A nanobody against a Thermomonosporaceae phosphopantetheine attachment site

The surface covered by this nanobody was a mostly helical face of a phosphopantetheine attachment site from Thermomonosporaceae, possibly one domain of a larger protein. It combined a hydrophobic patch and small serines with a run of acidic residues that continued into a loop. All structures here were computer models, and the outcomes were predicted from them rather than measured.

Target sequence: MTRSETISHDELQSWLLDRIAFYLDRPAENIDPAVELARYGVDSVYAISIISDIEDHLQVEVDVAEARRRETVTDLTDYLLDLVA

Starting nanobody: EVQLVESGGGLVQPGGSLRLSCAASGFTSGGRYMSWVRQAPGKGLEWVATISWRRGSTDYVDSVKGRFTISRDNAKKSLYLQMNSLRAEDTAVYYCAKIHSGQPGQISRGQGTLVTVSS

The two are predicted to dock like this:
């Protein structure tokens, strides 16, 4: 990925999976991007930490309410792609 | 090295109101979010509300939406929680908190302020 190109869905989703896996202390391949994050134990405290990492990575301000309403990695990826477009 | 001091708790009847305050000392302006979390007797920490320090955008746990309002004063380095229509289930020790990234569940908070909602 270069600075002049938008991040792809696959690239952003893979990055999100890696970050969430770090917080959950489990392999990223064990997280289904279509399954609700709450089922993996992602609570609101973890969500704030993850949102902070997202802002650092994408260099964008994220609306915390909008980001938290995304229940799955796929939904969060879609929302974030729209923010950086 | 941020020091957070909560105040404004007390005993109040159901339906009543309280306003909590948090004074931050040693706070650097690099923080992104500040939060209120609470701990009811015999339970774990529950996230209540978060405010973006720069944008002022807010979010709340569903059980307090429409009743609680988080706000801040950047110049005074102060965080507030206006609590209206209080219910027995709001009884808890309330903490203002910085929720850290980089380690799971890392929170900086003060000693808390007790809110008791009882008839």
């Amino acid at each position: 990925m270069t600075r002049s190109e938008t991040i792809s869905h696959d690239e952003l989703q893979s990055w999100l999976l890696d970050r969430i896996a770090f917080y959950l202390d489990r392999p990223a391949e064990n997280i289904d991007p279509a399954v609700e994050l709450a089922r993996y134990g992602v609570d609101s405290v973890y969500a704030i930490s993850i949102i902070s990492d997202i802002e650092d990575h994408l260099q964008v301000e994220v609306d915390v309410a909008e980001a938290r309403r995304r229940e799955t990695v796929t939904d969060l990826t879609d929302y974030l792609l729209d923010l950086v477009a | 090295e941020v020091q957070l001091v909560e105040s404004g708790g007390g005993l109040v009847q159901p339906g009543g109101s309280l306003r909590l305050s948090c004074a931050a000392s040693g706070f650097t302006s690099g923080g992104r979010y500040m939060s209120w979390v609470r701990q009811a007797p015999g339970k774990g920490l529950e996230w209540v509300a978060t405010i973006s320090w720069r944008r002022g955008s807010t979010d709340y746990v569903d059980s307090v939406k429409g009743r609680f309002t988080i706000s801040r004063d950047n110049a005074k380095k102060s965080l507030y929680l206006q609590m209206n229509s209080l219910r027995a289930e709001d009884t808890a020790v309330y903490y203002c908190a910085k929720i850290h990234s980089g380690q799971p569940g890392q929170i900086s908070r003060g000693q808390g302020t007790l809110v008791t909602v009882s008839s």

Numbering is sequential along each chain and follows no antibody scheme. Every edit was in the binder, and each variant was compared with the parent sequence, meaning the best design up to that point.

The first variant combined Arg55Lys and Asp59Glu in CDR2. Arg55 had formed a salt bridge with target Glu61, while Asp59 had paired with target Arg68 and rested against Ala65. The predicted effect was strongly negative. No reliable pose emerged, so the cause stayed unclear, but keeping both charges was evidently not enough.

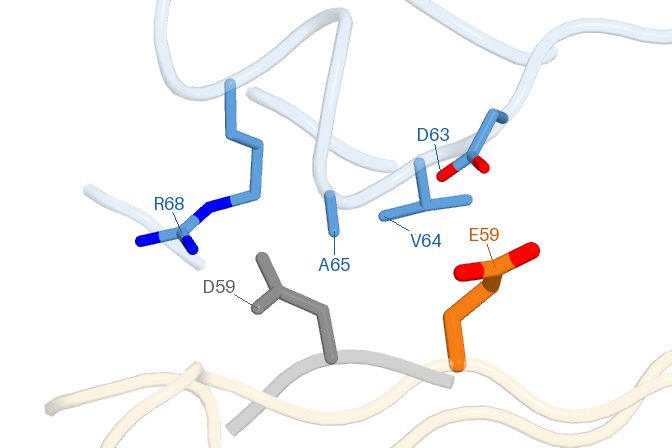
Asp59Glu near target Ala65 and Arg68, with the old side chain in gray, the new one in orange and target residues in blue. Throughout, dashed lines are the polar contacts of just the one model drawn; the description keeps to bonds found in a majority of the models.

Thr50Leu in CDR2 came with Pro104Tyr in CDR3, replacing residues that had touched target Ile48 and Tyr23, respectively. This variant was far inferior by the score and could not be placed with confidence. Added bulk or the loss of proline's rigidity may have been responsible.

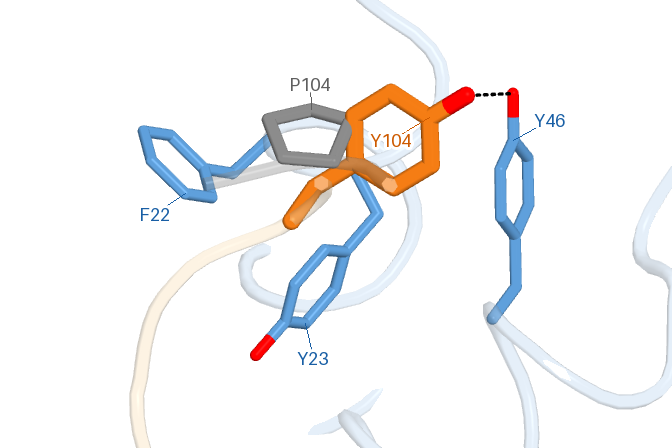
Pro104Tyr beside target Phe22, Tyr23 and Tyr46.

Ser101Tyr changed a CDR3 serine that had sat against target Ser49 and hydrogen-bonded to Asp53. The edit was expected to hurt badly. The model found no convincing arrangement, perhaps because a ring did not fit so close to the target helix.

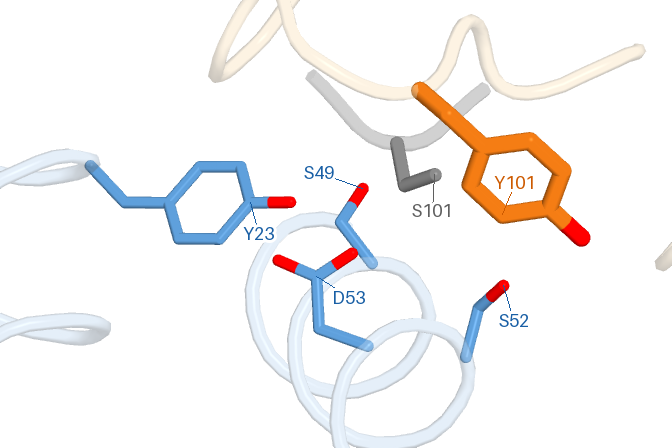
Ser101Tyr with target Tyr23, Ser49, Ser52 and Asp53.

Ser101Gly removed the same serine's side chain, including the hydroxyl bonded to target Asp53. The variant was superior by the score and became the parent sequence. Gly101 only grazed the target, but binder Trp47 gained a backbone hydrogen bond with target Ser44 and contact with Ile48, and binder Ile99 reached target Ser49. Binder Tyr33 and Thr50 lost some hydrophobic contact. Glycine probably let the loop settle differently against the helix.

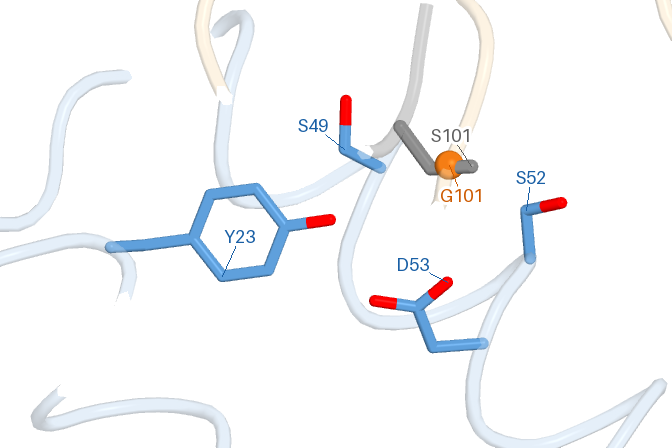
Ser101Gly with target Tyr23, Ser49, Ser52 and Asp53.

Asp59Asn neutralized the aspartate that had lain against target Val64 and Ala65 and paired with Arg68. Its predicted effect was negative. Asparagine kept the packing but lost the salt bridge, which suggested that the charge itself mattered.

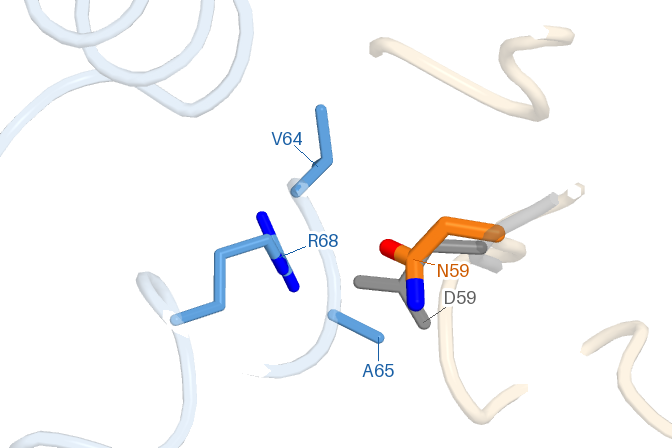
Asp59Asn beside target Val64, Ala65 and Arg68.

Ile99Trp enlarged the CDR3 residue covering target Val45, Ile48 and Ser49. By the score, it was far inferior. There was no dependable pose to inspect, though the indole may have been too large for a patch that accommodated isoleucine.

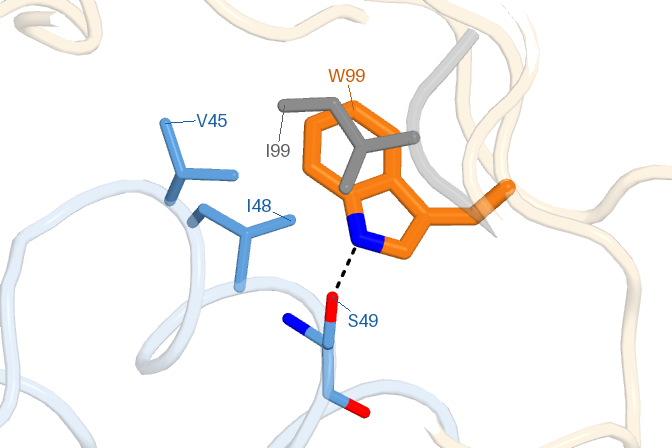
Ile99Trp at target Val45, Ile48 and Ser49.

Tyr33His altered a CDR1 tyrosine that had hydrogen-bonded to target Glu55 and the Val62 backbone and touched Val64. It was expected to help, and it was carried forward. Histidine kept the Glu55 bond and Val64 contact, and bonded to target Ser52 in place of Val62. Binder Ile99 also gained a backbone bond with that serine, although binder Arg32 and Arg55 lost salt bridges to target Glu55 and Glu61, respectively. The smaller polar ring seemed to suit this stretch of helix.

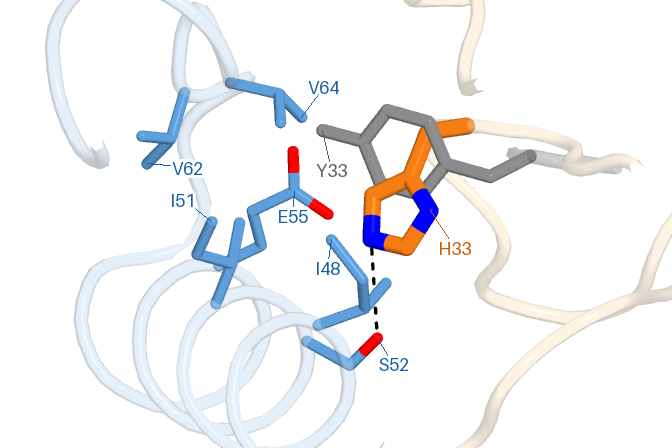
Tyr33His among target Ser52, Glu55, Val62 and Val64.

Asp59Gln was paired with Gly102Lys. Asp59 had held target Arg68, and the CDR3 glycine had made backbone hydrogen bonds with target Arg19, Tyr23 and Asp53. Together the edits were expected to hurt greatly, and the pose was uncertain. The missing negative charge and crowding of the loop were both plausible causes.

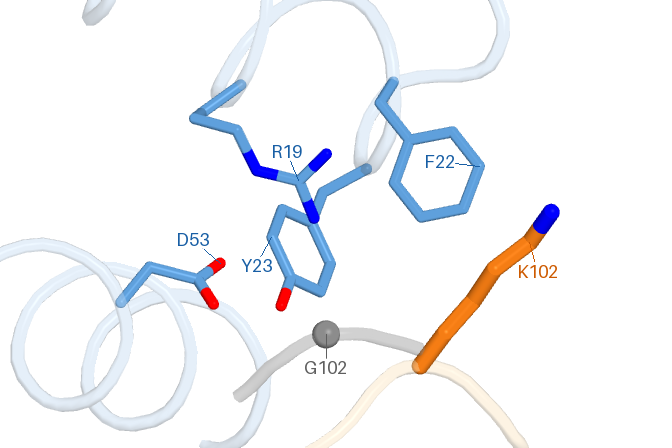
Gly102Lys, laid onto the earlier design's pose, near target Arg19, Phe22, Tyr23 and Asp53.

Ser52Thr in CDR2 was tried with His100Asn in CDR3. The serine had only brushed the target from Glu61 to Val64, and the histidine had made a backbone hydrogen bond with target Ser49. The predicted effect was positive, so both edits entered the parent sequence. Thr52 pressed against target Glu61 and hydrogen-bonded to it, while Asn100 kept the backbone bond. Binder Arg32 and Ile107 lost contact with target Glu61 and Val45, respectively. Threonine's new contacts offered a possible explanation, but neither edit was tested alone.

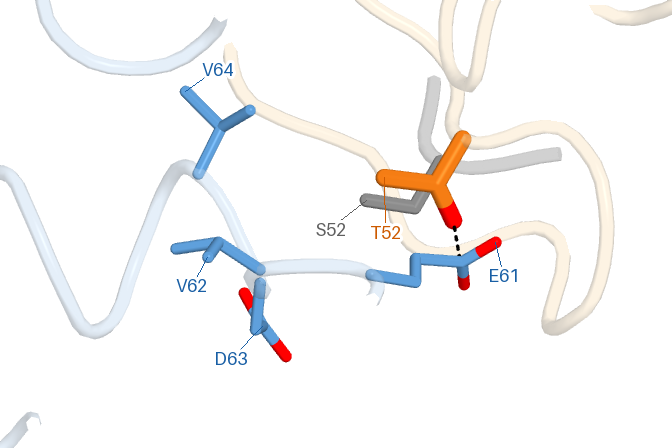
Ser52Thr alongside target Glu61, Val62, Asp63 and Val64.

Thr52Lys and Arg55Asn replaced CDR2 residues that had both touched and bonded to target Glu61, the arginine through a backbone bond. The pair was far inferior by the score. Lys52 formed salt bridges with target Glu55 and Glu61, and Asn55 bonded to Glu61. However, binder His33 lost its bond to target Ser52, and binder Trp47 left target Val45. Making room for lysine may have cost more than its salt bridges returned.

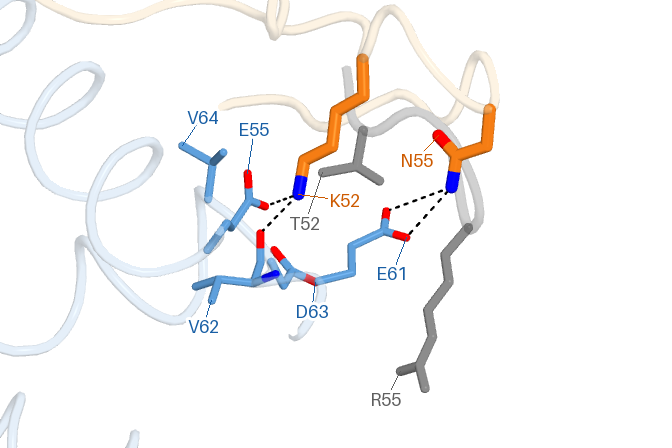
Thr52Lys and Arg55Asn near target Glu55, Glu61 and Val62.

Thr50Phe and Asp59Trp put aromatic rings at positions that had both touched target Val64, with Asp59 also paired to target Arg68. The predicted effect was heavily negative, with no trustworthy pose. Crowding and loss of the salt bridge could each have contributed.

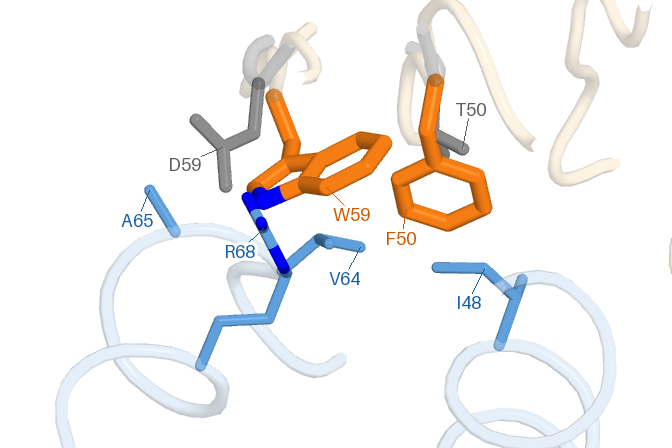
Asp59Trp and Thr50Phe, laid onto the earlier design's pose, with target Ile48, Val64, Ala65 and Arg68.

Arg55Glu reversed the charge of a residue that had leaned on target Glu61 and made a backbone bond with it. The variant was about level by the score, and the parent sequence stayed. Glutamate preserved both contacts, which apparently did not depend on charge.

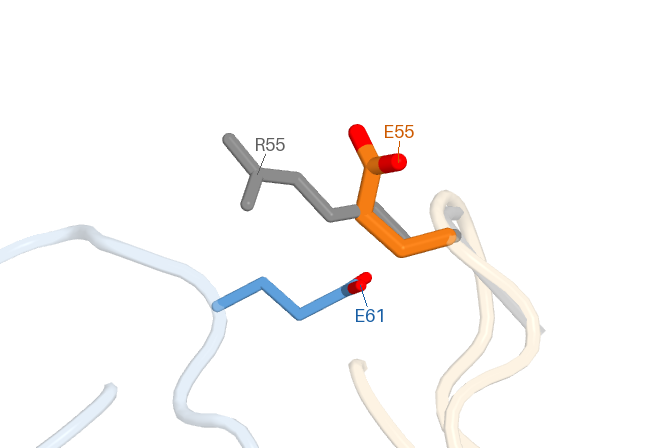
Arg55Glu next to target Glu61.

Asn100Ser shortened the residue that had a backbone bond with target Ser49. The predicted effect was neutral, and the edit was not kept. The bond persisted, presumably because it needed no particular side chain.

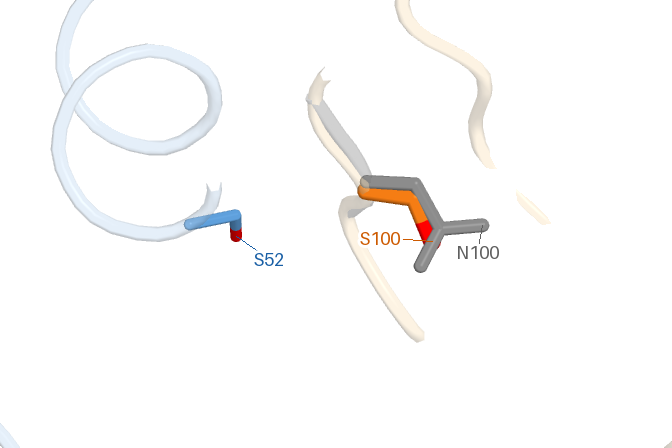
Asn100Ser near target Ser52.

Arg55Asn, now alone, again replaced the arginine lying against target Glu61. It was expected to make little difference and was not adopted. Asparagine bonded to target Asp63 instead, while binder Thr52 switched its hydrogen bond to the target Val64 backbone. This tolerance pointed to Thr52Lys as the likely problem in the earlier pair.

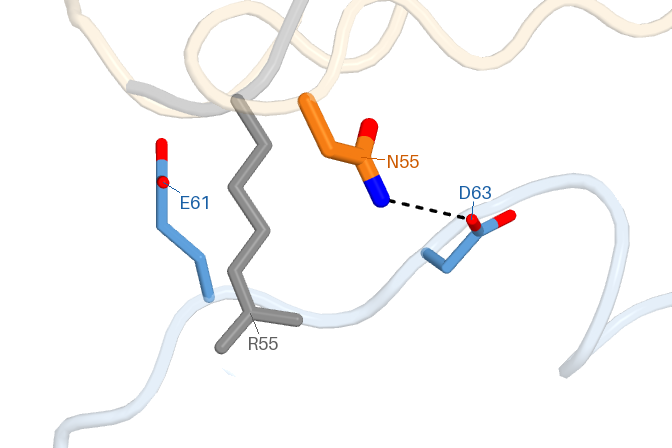
Arg55Asn with target Glu61 and Asp63.

Gly101Tyr put a ring where glycine had skimmed target Tyr23, Ser49, Ser52 and Asp53. The result was far inferior by the score. Tyrosine made little contact itself, while binder Arg32 lost its salt bridge to target Asp56 and binder Ile99 came off target Val45. The ring probably nudged the binder out of position.

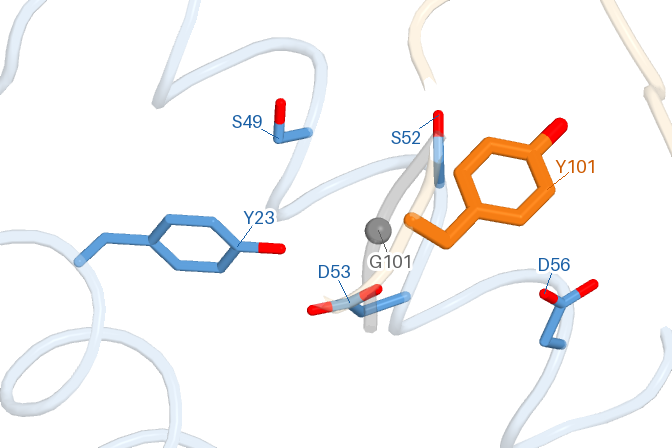
Gly101Tyr among target Tyr23, Ser49, Ser52, Asp53 and Asp56.

Thr52Lys and Gly101Tyr were then combined, replacing the threonine bonded to target Glu61 and the glycine beside the target helix. They were expected to hurt severely. The pose shifted, with Lys52 pairing with target Glu55 and Tyr101 bonding to target Ser52. Binder His33 lost that serine, and binder Asp59 came close to the like charge of target Asp63. The new bonds seemed to come at the expense of the overall fit.

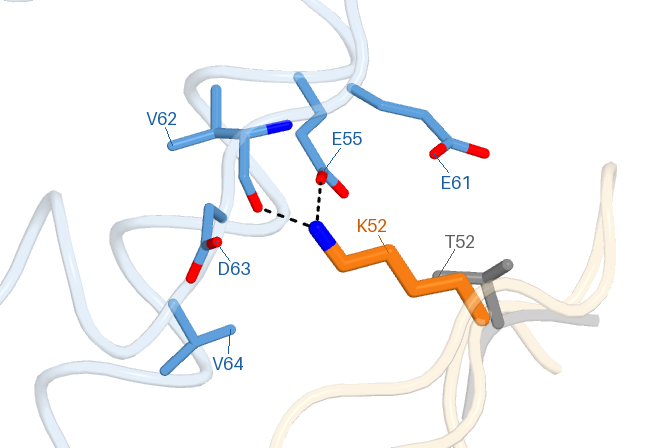
Thr52Lys, with the old binder laid onto the new pose, near target Glu55, Glu61 and Val62.

Asp59Met offered a hydrophobic replacement for the aspartate at target Val64, Ala65 and Arg68. Its predicted effect was sharply negative. Methionine touched the same residues but formed no salt bridge, and binder Trp47 and Tyr60 also lost their hold on Arg68. Packing apparently could not substitute for the charge pair.

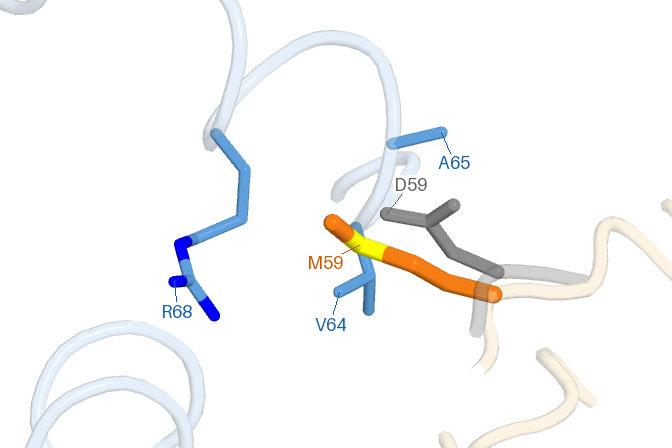
Asp59Met beside target Val64, Ala65 and Arg68.

Arg54Asn in CDR2 came with Gly101Leu. The arginine had made a backbone bond with target Glu61, and the glycine had made only glancing contact. This variant was much inferior by the score. Asn54 kept the bond, but Leu101 found no stable partner, binder Ile99 lost target Val45, and binder Asn100 lost its bond with target Ser49. Bulk at position 101 was the likelier cause, though the edits were not separated.

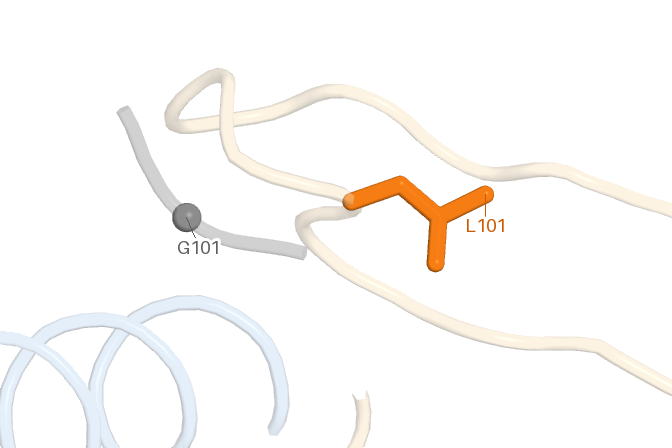
Gly101Leu, with the old binder laid onto the new pose and no target residue near enough to draw.

The best design overall carried Tyr33His, Ser52Thr, His100Asn and Ser101Gly. It was far superior to the starting nanobody by the score, and its interface was predicted with moderate confidence.

Final nanobody: EVQLVESGGGLVQPGGSLRLSCAASGFTSGGRHMSWVRQAPGKGLEWVATITWRRGSTDYVDSVKGRFTISRDNAKKSLYLQMNSLRAEDTAVYYCAKINGGQPGQISRGQGTLVTVSS

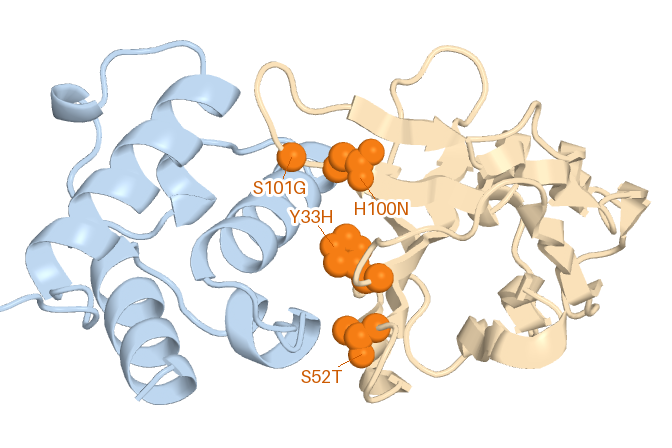
The whole final complex, with the target in pale blue, the binder in pale orange and side chains that differ from the start as orange spheres.

Against this target, the predictions favored a close fit made with modest side chains. Binder Trp47 and Ile99 covered the hydrophobic patch at target Val45 and Ile48. On the polar part of that helix, binder His33 bonded to target Ser52 and Glu55, and binder Arg32 paired with target Asp56. Binder position 59 did best with aspartate facing target Arg68, and position 101 with glycine. Threonine at binder position 52, which arrived together with Asn100, fitted against target Glu61. Binder positions 55 and 100, whose hydrogen bonds involved the backbone, tolerated the single edits tried. The predictions went against removing the charge at binder position 59, placing lysine at 52, or adding bulk at 99 or 101, even where the new side chain made attractive contacts of its own.